Redesigning a nanobody against a clostridial ribonuclease P protein

The site on this target, the protein component of ribonuclease P from Clostridia, poses a problem of mixed chemistry. Aromatic and aliphatic side chains lie close to arginines, lysines and a stretch of strand rich in polar groups. A binder has to cover the greasy parts while compensating the polar ones for the water they lose.

Target sequence: MTYNLYCIDLLQEVWGESEIIESLKKDSEFRRVYEEGRSTASSYLVLFWLKKGSDNNRFGFTVSKKVGTAVTRNKIKRRLKEIVRRWLSHLLKPGYDMVIIARPWVKSLNFYEIKQDLKKLFQEADLFTDRS

Starting nanobody (VHH) sequence: QVQLVESGGGLVQPGGSLRLSCAASGFTLSKYFMSWVRQAPGEGFEWVSSIFINGNTHDGDSAKGRFTTSRDDAKNTLYLQMSNLQPEDTGVYYCATDGFLPGDDEGDSWGQGTQVTVSS

Computed backbone of the complex, before any changes:
Amino acid sequence: MTYNLYCIDLLQEVWGESEIIESLKKDSEFRRVYEEGRSTASSYLVLFWLKKGSDNNRFGFTVSKKVGTAVTRNKIKRRLKEIVRRWLSHLLKPGYDMVIIARPWVKSLNFYEIKQDLKKLFQEADLFTDRS
Amino acid sequence: QVQLVESGGGLVQPGGSLRLSCAASGFTLSKYFMSWVRQAPGEGFEWVSSIFINGNTHDGDSAKGRFTTSRDDAKNTLYLQMSNLQPEDTGVYYCATDGFLPGDDEGDSWGQGTQVTVSS
């Protein structure tokens, strides 16, 4: 948490009513981020990011097929989207295309562990605003 | 047919070095995220190191400072240079595809593994 508790609660109420993540749509957009962007990784997740000319942030999410069934993979993807939507998207520097890849070992983590791991990667990438 | 074949394992004394190779056939190795993964006897799999499409490498905690992942695109081969090996590095080392483009079903492949044994 980069803001005090009171400030975070207020932001979450307002933002919860407008929960739209802009997505990367085309394979070429993912490929550009992989080829031109920077990256960091843990045992559980990979984060790519690429600075662009516009101010909006866009996100791609990919889950390794080794995680499990389609149901399990969709659950992991939904957890990652939830973290980005509610928590990280309010605290992020603008102007990036980002891709988050869930690795097979992520299935052993609960929601809080995934959130902590993703936060660490965003910190390593310097994607949080200076107002932490 | 997609194949990954690891080689270069063996018995080495503590502090020693080995270079593992992973020859890929049936696909272009540089178009995928590639990883080295290891398994000690009776343990789960542990991520060792990865090389991404853009050539950047990332290492797991156990490999940092000691292991270097590289690839030779002309030979379609992935390498793991291991130095300062210790007994806890003993295990079977696998190369694997890791991380894919959205909608891509390729690259869910592992090699057969190569045994690395570090003993005094």
């Amino acid at each position: 948490m980069t803001y005090n508790l009171y400030c975070i609660d207020l932001l979450q109420e307002v933002w919860g009513e407008s929960e739209i993540i802009e997505s990367l749509k085309k394979d070429s957009e993912f490929r550009r981020v992989y080829e031109e962007g920077r990256s960091t990784a843990s045992s559980y997740l990979v984060l790519f990011w690429l600075k662009k000319g516009s101010d909006n942030n866009r996100f791609g999410f990919t889950v390794s097929k080794k995680v499990g069934t389609a149901v399990t993979r969709n659950k992991i993807k939904r957890r990652l989207k939830e973290i980005v939507r509610r928590w990280l998207s309010h605290l992020l520097k603008p102007g990036y295309d980002m891709v988050i890849i869930a690795r097979p070992w992520v299935k052993s983590l609960n929601f809080y562990e995934i959130k902590q791991d993703l936060k660490k990667l965003f910190q390593e990438a310097d994607l949080f605003t200076d107002r932490s | 047919q997609v194949q990954l074949v690891e080689s270069g394992g063996g018995l080495v004394q503590p502090g020693g070095s080995l270079r593992l190779s992973c020859a890929a056939s049936g696909f272009t190795l540089s178009k995928y995220f590639m990883s080295w993964v290891r398994q000690a006897p009776g343990e789960g799999f542990e991520w060792v190191s990865s090389i991404f499409i853009n050539g950047n490498t990332h290492d797991g905690d156990s490999a940092k400072g000691r292991f270097t992942t590289s690839r030779d695109d002309a030979k379609n081969t992935l390498y793991l240079q291991m130095s300062n090996l210790q007994p806890e590095d003993t295990g079977v080392y696998y190369c694997a595809t890791d991380g894919f483009l959205p909608g891509d079903d390729e690259g869910d492949s592992w090699g057969q593994g190569t045994q690395v044994t570090v003993s005094s």

Residues are numbered sequentially along each chain, not by an antibody scheme. All structures and binding outcomes here are computed, and none has been tested by experiment.

At the start, binder F33 and F52 together cover target Y34, V46, F48 and I101. Binder CDR2 runs beside target residues 37 to 41, and the framework meets target R103 and W105. Acidic residues of CDR3 approach target R103, K65 and K66. Each variant is made from the best design so far, called the baseline, and is compared with it.

Variant 1. K31N, H58N and D98E together have a favorable predicted effect on binding. In CDR2, N58 keeps the histidine's hydrogen bond to target S39 and adds one to that residue's backbone. In CDR3, E98 forms a salt bridge with target R103, as the aspartate did. Position 31, in CDR1, has no lasting contact before or after. The added backbone bond is a plausible contributor, but no swap can be credited alone. All three enter the baseline.

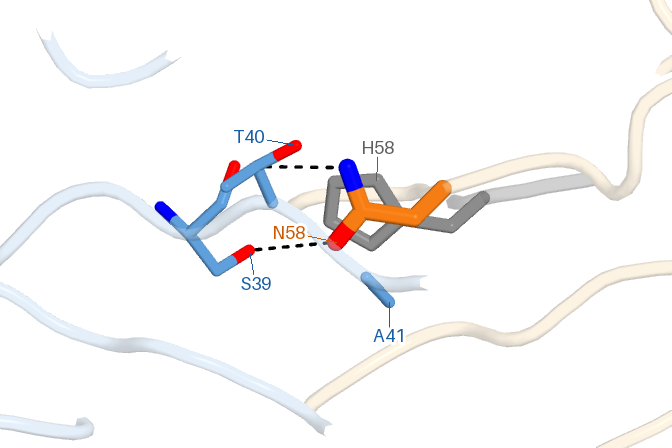
H58N beside target S39, T40 and A41, with the old side chain gray, the new one orange and target residues blue. Here and below, any dashes link polar atoms that lie close in one sampled model; some don't hold up in repeat predictions, and the text doesn't count them.

Variant 2. On this prediction, N56Y would make binding weaker. The CDR2 asparagine only grazes target R38 and S39, and tyrosine finds no stable contact at all. Its neighbors also suffer: binder N54 loses its hydrogen bond to the target G37 backbone, and binder N58 loses one to S39. The ring seems to disturb the loop while offering nothing in return. The baseline keeps N56.

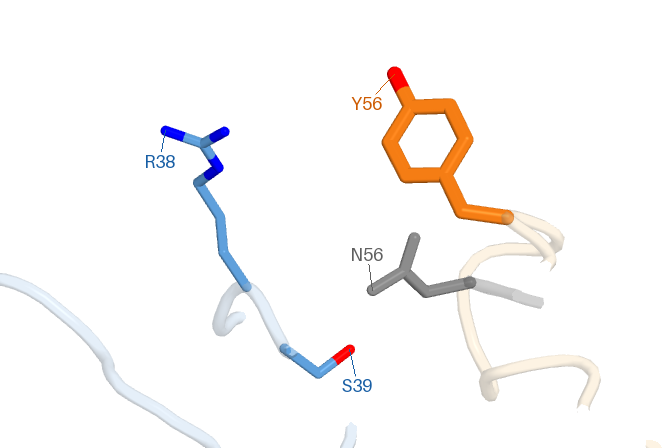
N56Y with target R38 and S39.

Variant 3. For this binder, N58L is predicted to hinder binding. Leucine is close to asparagine in size and still rests against target T40 and A41, but its side chain cannot hydrogen bond, and the bonds to target S39 vanish. Binder F33 also slips from target Y34, F48 and I101 toward V46. This single swap suggests that filling the space at 58 is not enough without polar groups. N58 stays.

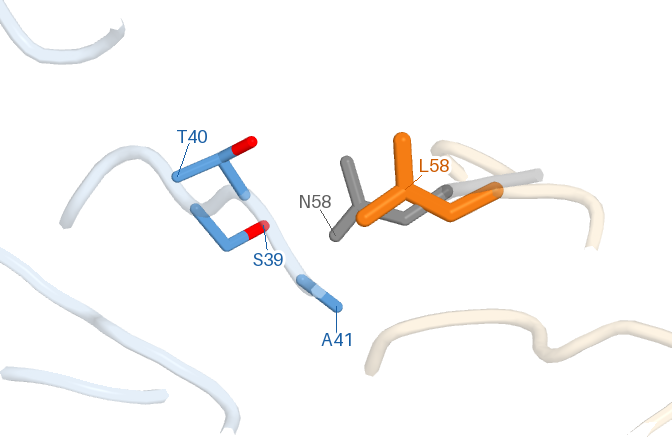
N58L with target S39, T40 and A41.

Variant 4. With F52L, F100P and G107V, the nanobody is predicted to be a much weaker binder than the baseline. In CDR2, F52 lies across target S39, V46 and F48, whereas leucine only brushes S39. In CDR3, proline at 100 still touches target Y34, but the backbone hydrogen bond to it is gone, perhaps because proline has no amide hydrogen and restricts the chain. V107 gains contact with target T62. Either loss could explain the decline, and the set is discarded.

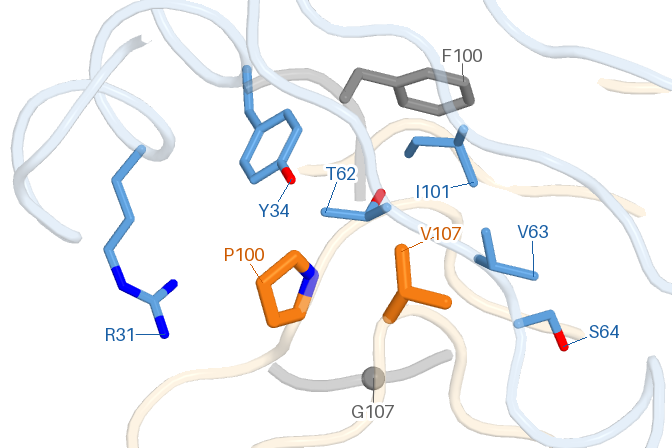
F100P and G107V with target R31, Y34, T62, V63, S64 and I101, the old binder laid onto the new pose.

Variant 5. If you make S50D, F52S and I53V in CDR2, predicted binding goes down. D50 replaces the serine's hydrogen bond to target R103 with a salt bridge, and V53 touches target Y34 and E35 just as isoleucine does. Serine at 52, however, leaves target V46 and F48. As in the previous variant, removing the ring uncovers a hydrophobic patch, which probably outweighs any benefit from the new charge pair. None of these swaps is kept.

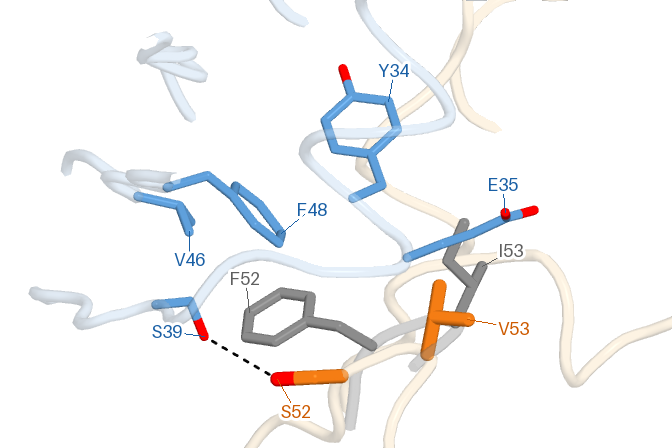
I53V and F52S with target Y34, E35, S39, V46 and F48.

Variant 6. The predicted effect of N56Q is favorable for binding. Glutamine carries the same amide as asparagine on an arm one methylene longer. Where N56 hardly reaches the target, Q56 hydrogen bonds to the backbone of G37 and S39, bonds to the S39 side chain, and lies along R38. Binder N58 also gains a bond to the target A41 backbone. Given the result with tyrosine, this position appears to need flexible polar reach more than bulk. Q56 joins the baseline.

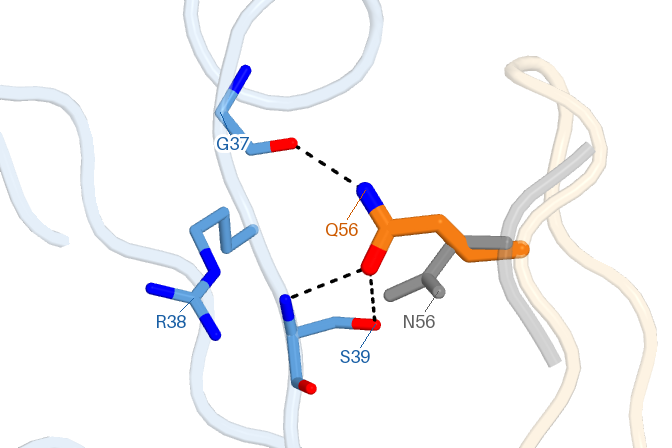
N56Q with target G37, R38 and S39.

Variant 7. On this prediction, G99A and D108E in CDR3 would make binding stronger. D108 only leans on target K66, while E108 also rests against S64 and hydrogen bonds to it and to the K65 backbone. No salt bridge appears, despite the nearby lysines. A99 makes only glancing contact with target T62, S64 and I101, though replacing glycine may steady the loop. Their separate contributions are unknown, and both are carried forward.

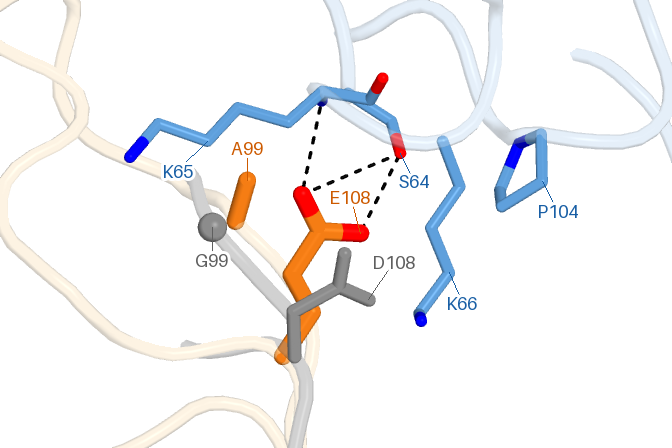
D108E and G99A with target S64, K65, K66 and P104.

Variant 8. For this binder, N58Y with L101K is predicted to hinder binding severely. In CDR3, K101 trades the leucine's contact with target R31 for F30 and forms a salt bridge with target D27. Y58 still covers target T40 and A41 but loses the hydrogen bonds to S39 and A41, and binder Q56 loses part of its hold on the same strand. An exposed salt bridge may be poor compensation for this damaged network. The baseline is unchanged.

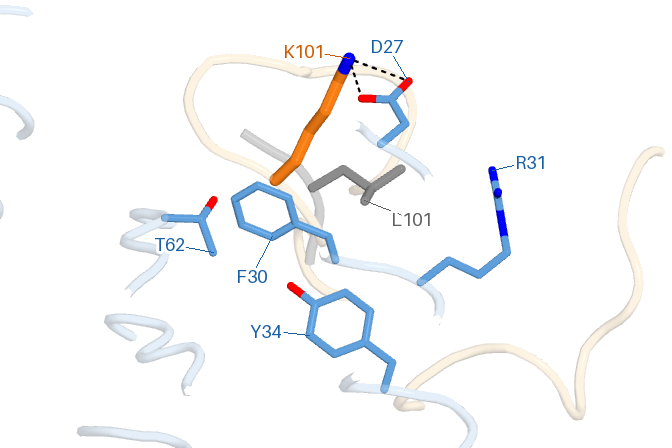
L101K with target D27, F30, R31, Y34 and T62.

Variant 9. With I53E, E98Y and F100V, the nanobody is expected to bind far more weakly than the baseline. The model cannot place it on the target with confidence, so no new contacts can be read. In the baseline, binder I53 is marginal, E98 pairs with target R103, and F100 rests on target Y34 while making backbone hydrogen bonds to Y34 and T62. Losing the charge at 98 is a reasonable suspect, but the cause is unresolved. The swaps are dropped.

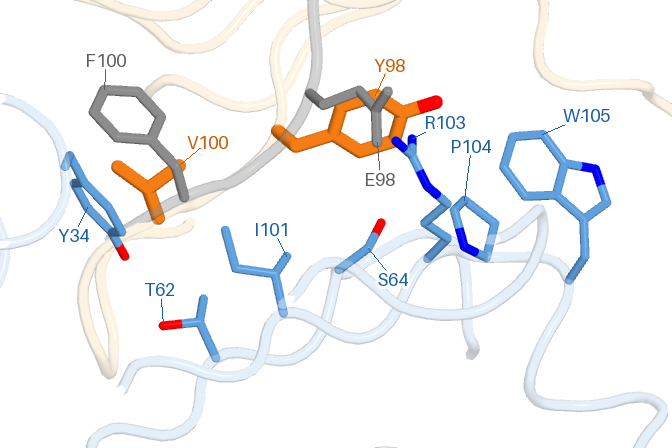
F100V and E98Y with target Y34, T62, S64, I101, R103, P104 and W105.

Variant 10. If you make E98W alone, predicted binding goes down sharply. The salt bridge to target R103 disappears, and the indole only skims target S64, I101 and R103. Binder F33 and F52 lose some of their hydrophobic contacts as well. A large neutral ring cannot balance the arginine's charge and seems to displace the surrounding interface. E98 is retained.

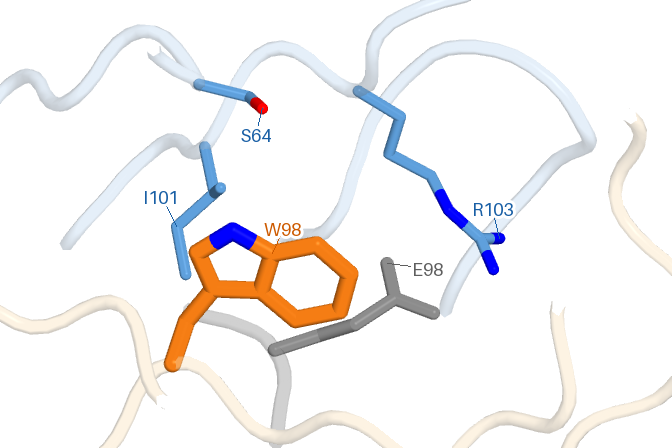
E98W with target S64, I101 and R103, the old binder laid onto the new pose.

Variant 11. I53F together with E108D has an unfavorable predicted effect on binding. F53 reaches target Y34 and F48, but binder F33 loses those same partners, so the rings may be competing for one surface. D108 keeps the hydrogen bonds to target S64 and the K65 backbone and gives up only the close fit against S64. Those bonds therefore do not strictly require glutamate. Either swap could carry the cost, and neither is kept.

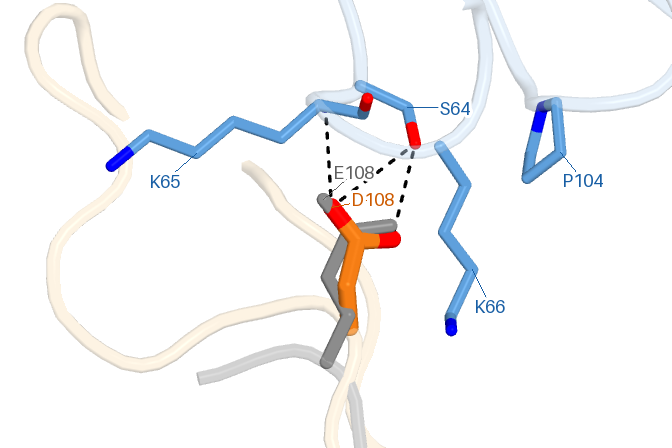
E108D with target S64, K65, K66 and P104.

Variant 12. On this prediction, E98D would make binding much weaker. The charge is unchanged, yet the shorter side chain loses target R103 and finds no other partner, while binder E108 loosens against target S64. Aspartate did form this salt bridge in the starting design, so it is not inherently too short. The intervening swaps may have shifted the loop so that only glutamate spans the gap. The baseline keeps E98.

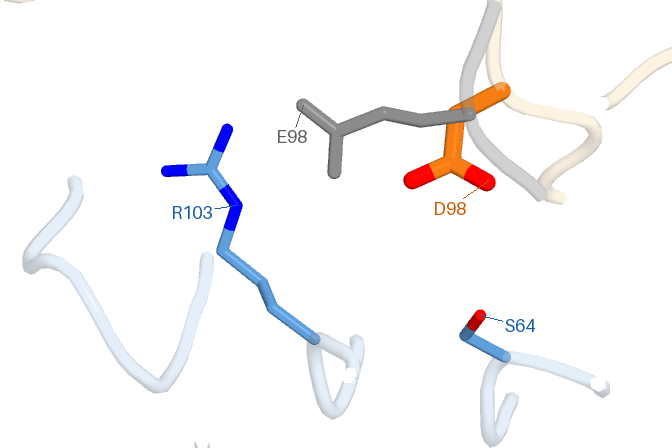
E98D with target S64 and R103.

Variant 13. For this binder, F33H, L101A and D104L together are predicted to be roughly binding-neutral. In CDR1, H33 holds target Y34 and F48 but not I101. In CDR3, A101 leaves target D27 and R31, L104 gives up a backbone bond to target K65, and both settle against target Y34. Binder F100 loses Y34, while binder P102 and G103 gain backbone bonds to target Y34 and R31. The loop appears to exchange one set of contacts for a comparable one. The baseline stands.

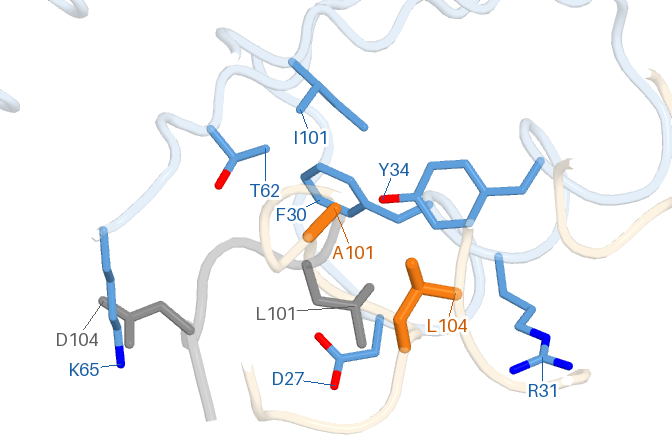
L101A and D104L with target D27, F30, R31, Y34, T62, K65 and I101.

Variant 14. With F33L, the nanobody is predicted to bind about as well as the baseline. Phenylalanine contacts target Y34, F48 and I101, whereas leucine keeps only a faint touch on I101. The contacts do not explain why this costs so little. The result does suggest that F33 matters less than its central position implies, and it cautions against blaming earlier declines on the movement of F33 alone. With no gain, F33 remains.

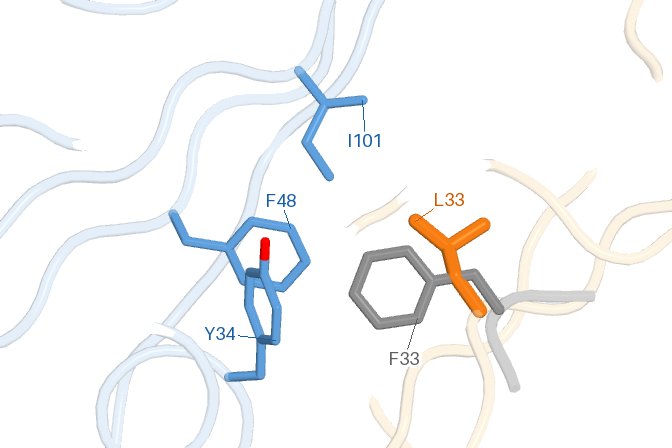
F33L with target Y34, F48 and I101.

Variant 15. If you make F33Y, N58W and E108Y, predicted binding falls steeply. Y33 moves from the phenylalanine's partners to target V46. W58 spreads over target S39, T40 and A41 and bonds to the S39 backbone, but lacks the asparagine's bonds to the S39 side chain and to A41. Y108 touches target K66 and P104 without the glutamate's hydrogen bonds. Binder N54 also loses target Y34 and E35. Added bulk seems to disrupt several polar contacts at once, and the set is discarded.

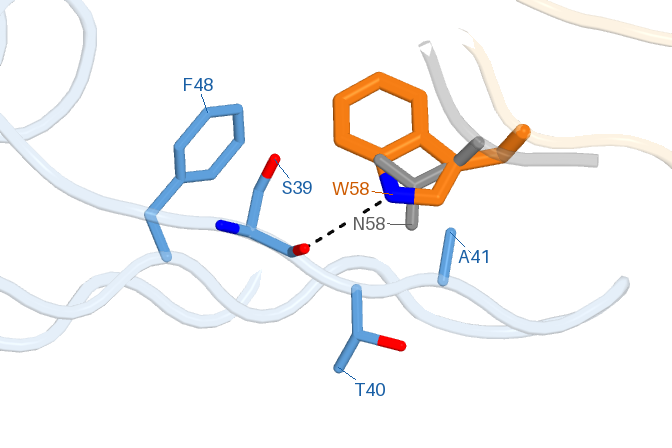
N58W with target S39, T40, A41 and F48.

Variant 16. The predicted effect of S50F is strongly unfavorable for binding. At the base of CDR2, serine hydrogen bonds to target R103. Phenylalanine gives up that bond for contact with target V46, while binder N54 loses target E35 and G37, and binder Q56 loses target R38. The ring probably crowds this spot and pushes the loop away from the target strand. S50 stays.

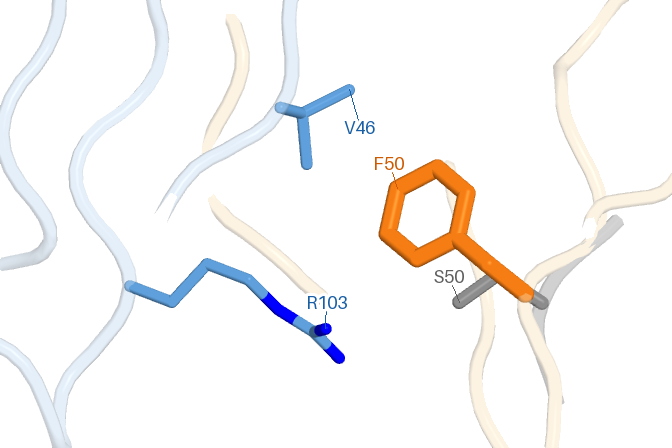
S50F with target V46 and R103.

Variant 17. On this prediction, I53F, N54H and L101F would make binding much weaker. F101 extends the leucine's coverage of target D27 and R31 to F30 and Y34, and F53 again meets target Y34 and F48. H54, however, exchanges the asparagine's bonds to the target Y34 and G37 backbone for a bond to the E35 backbone. Binder F33 and F52 also lose contacts. The extra aromatic surface apparently fails to repay these disruptions, although no swap is isolated. The set is not adopted.

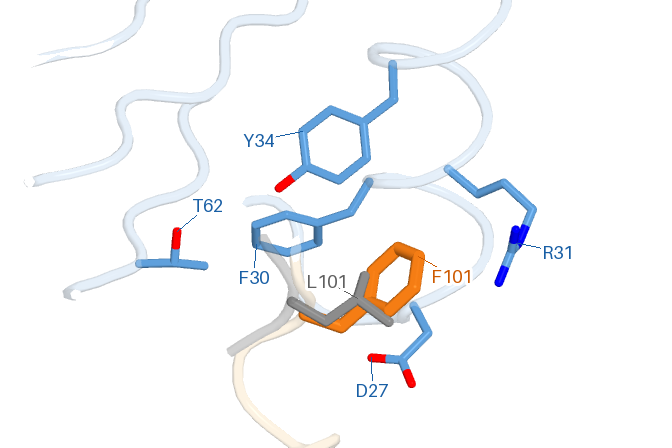
L101F with target D27, F30, R31, Y34 and T62.

The best design overall is variant 7, which carries K31N, N56Q, H58N, D98E, G99A and D108E. It is predicted to bind far better than the starting nanobody, and its interface is modelled with confidence.

Final sequence: QVQLVESGGGLVQPGGSLRLSCAASGFTLSNYFMSWVRQAPGEGFEWVSSIFINGQTNDGDSAKGRFTTSRDDAKNTLYLQMSNLQPEDTGVYYCATEAFLPGDDEGESWGQGTQVTVSS

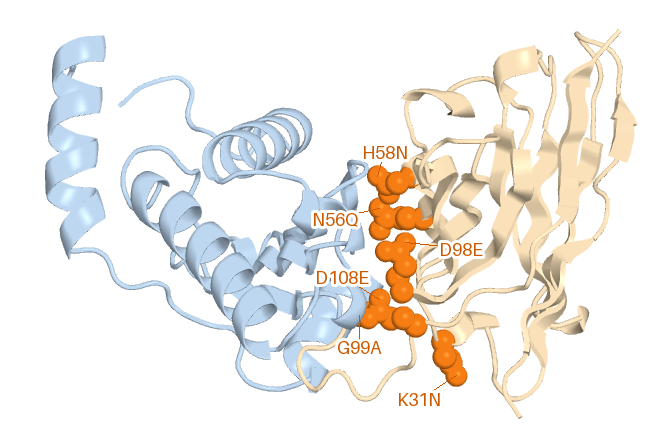
The whole final complex, with the target pale blue, the binder pale orange and side chains that differ from the start as orange spheres.

The predictions favor a binder whose polar groups sit at the right distance from their partners. Target R103 is best served by glutamate at binder position 98, supported by a small polar residue such as serine at 50. The target segment from G37 to A41 favors amides that can bond to its backbone, with single swaps supporting glutamine at 56 and asparagine at 58. Asparagine at 54 and glutamate at 108, the latter facing target S64 to K66, also make hydrogen bonds, though neither is tested alone.

Hydrophobic cover appears most useful at binder 52, where phenylalanine lies over target V46 and F48, although that evidence comes from combined swaps. Binder F100 on target Y34 and the framework residues V37, F45 and W47 add further cover, while position 33 tolerates leucine. The predictions argue against large rings at 50, 56 and 98, against a shorter acid at 98 in the final loop, and against trading the hydrogen bonds at 58 for hydrophobic surface.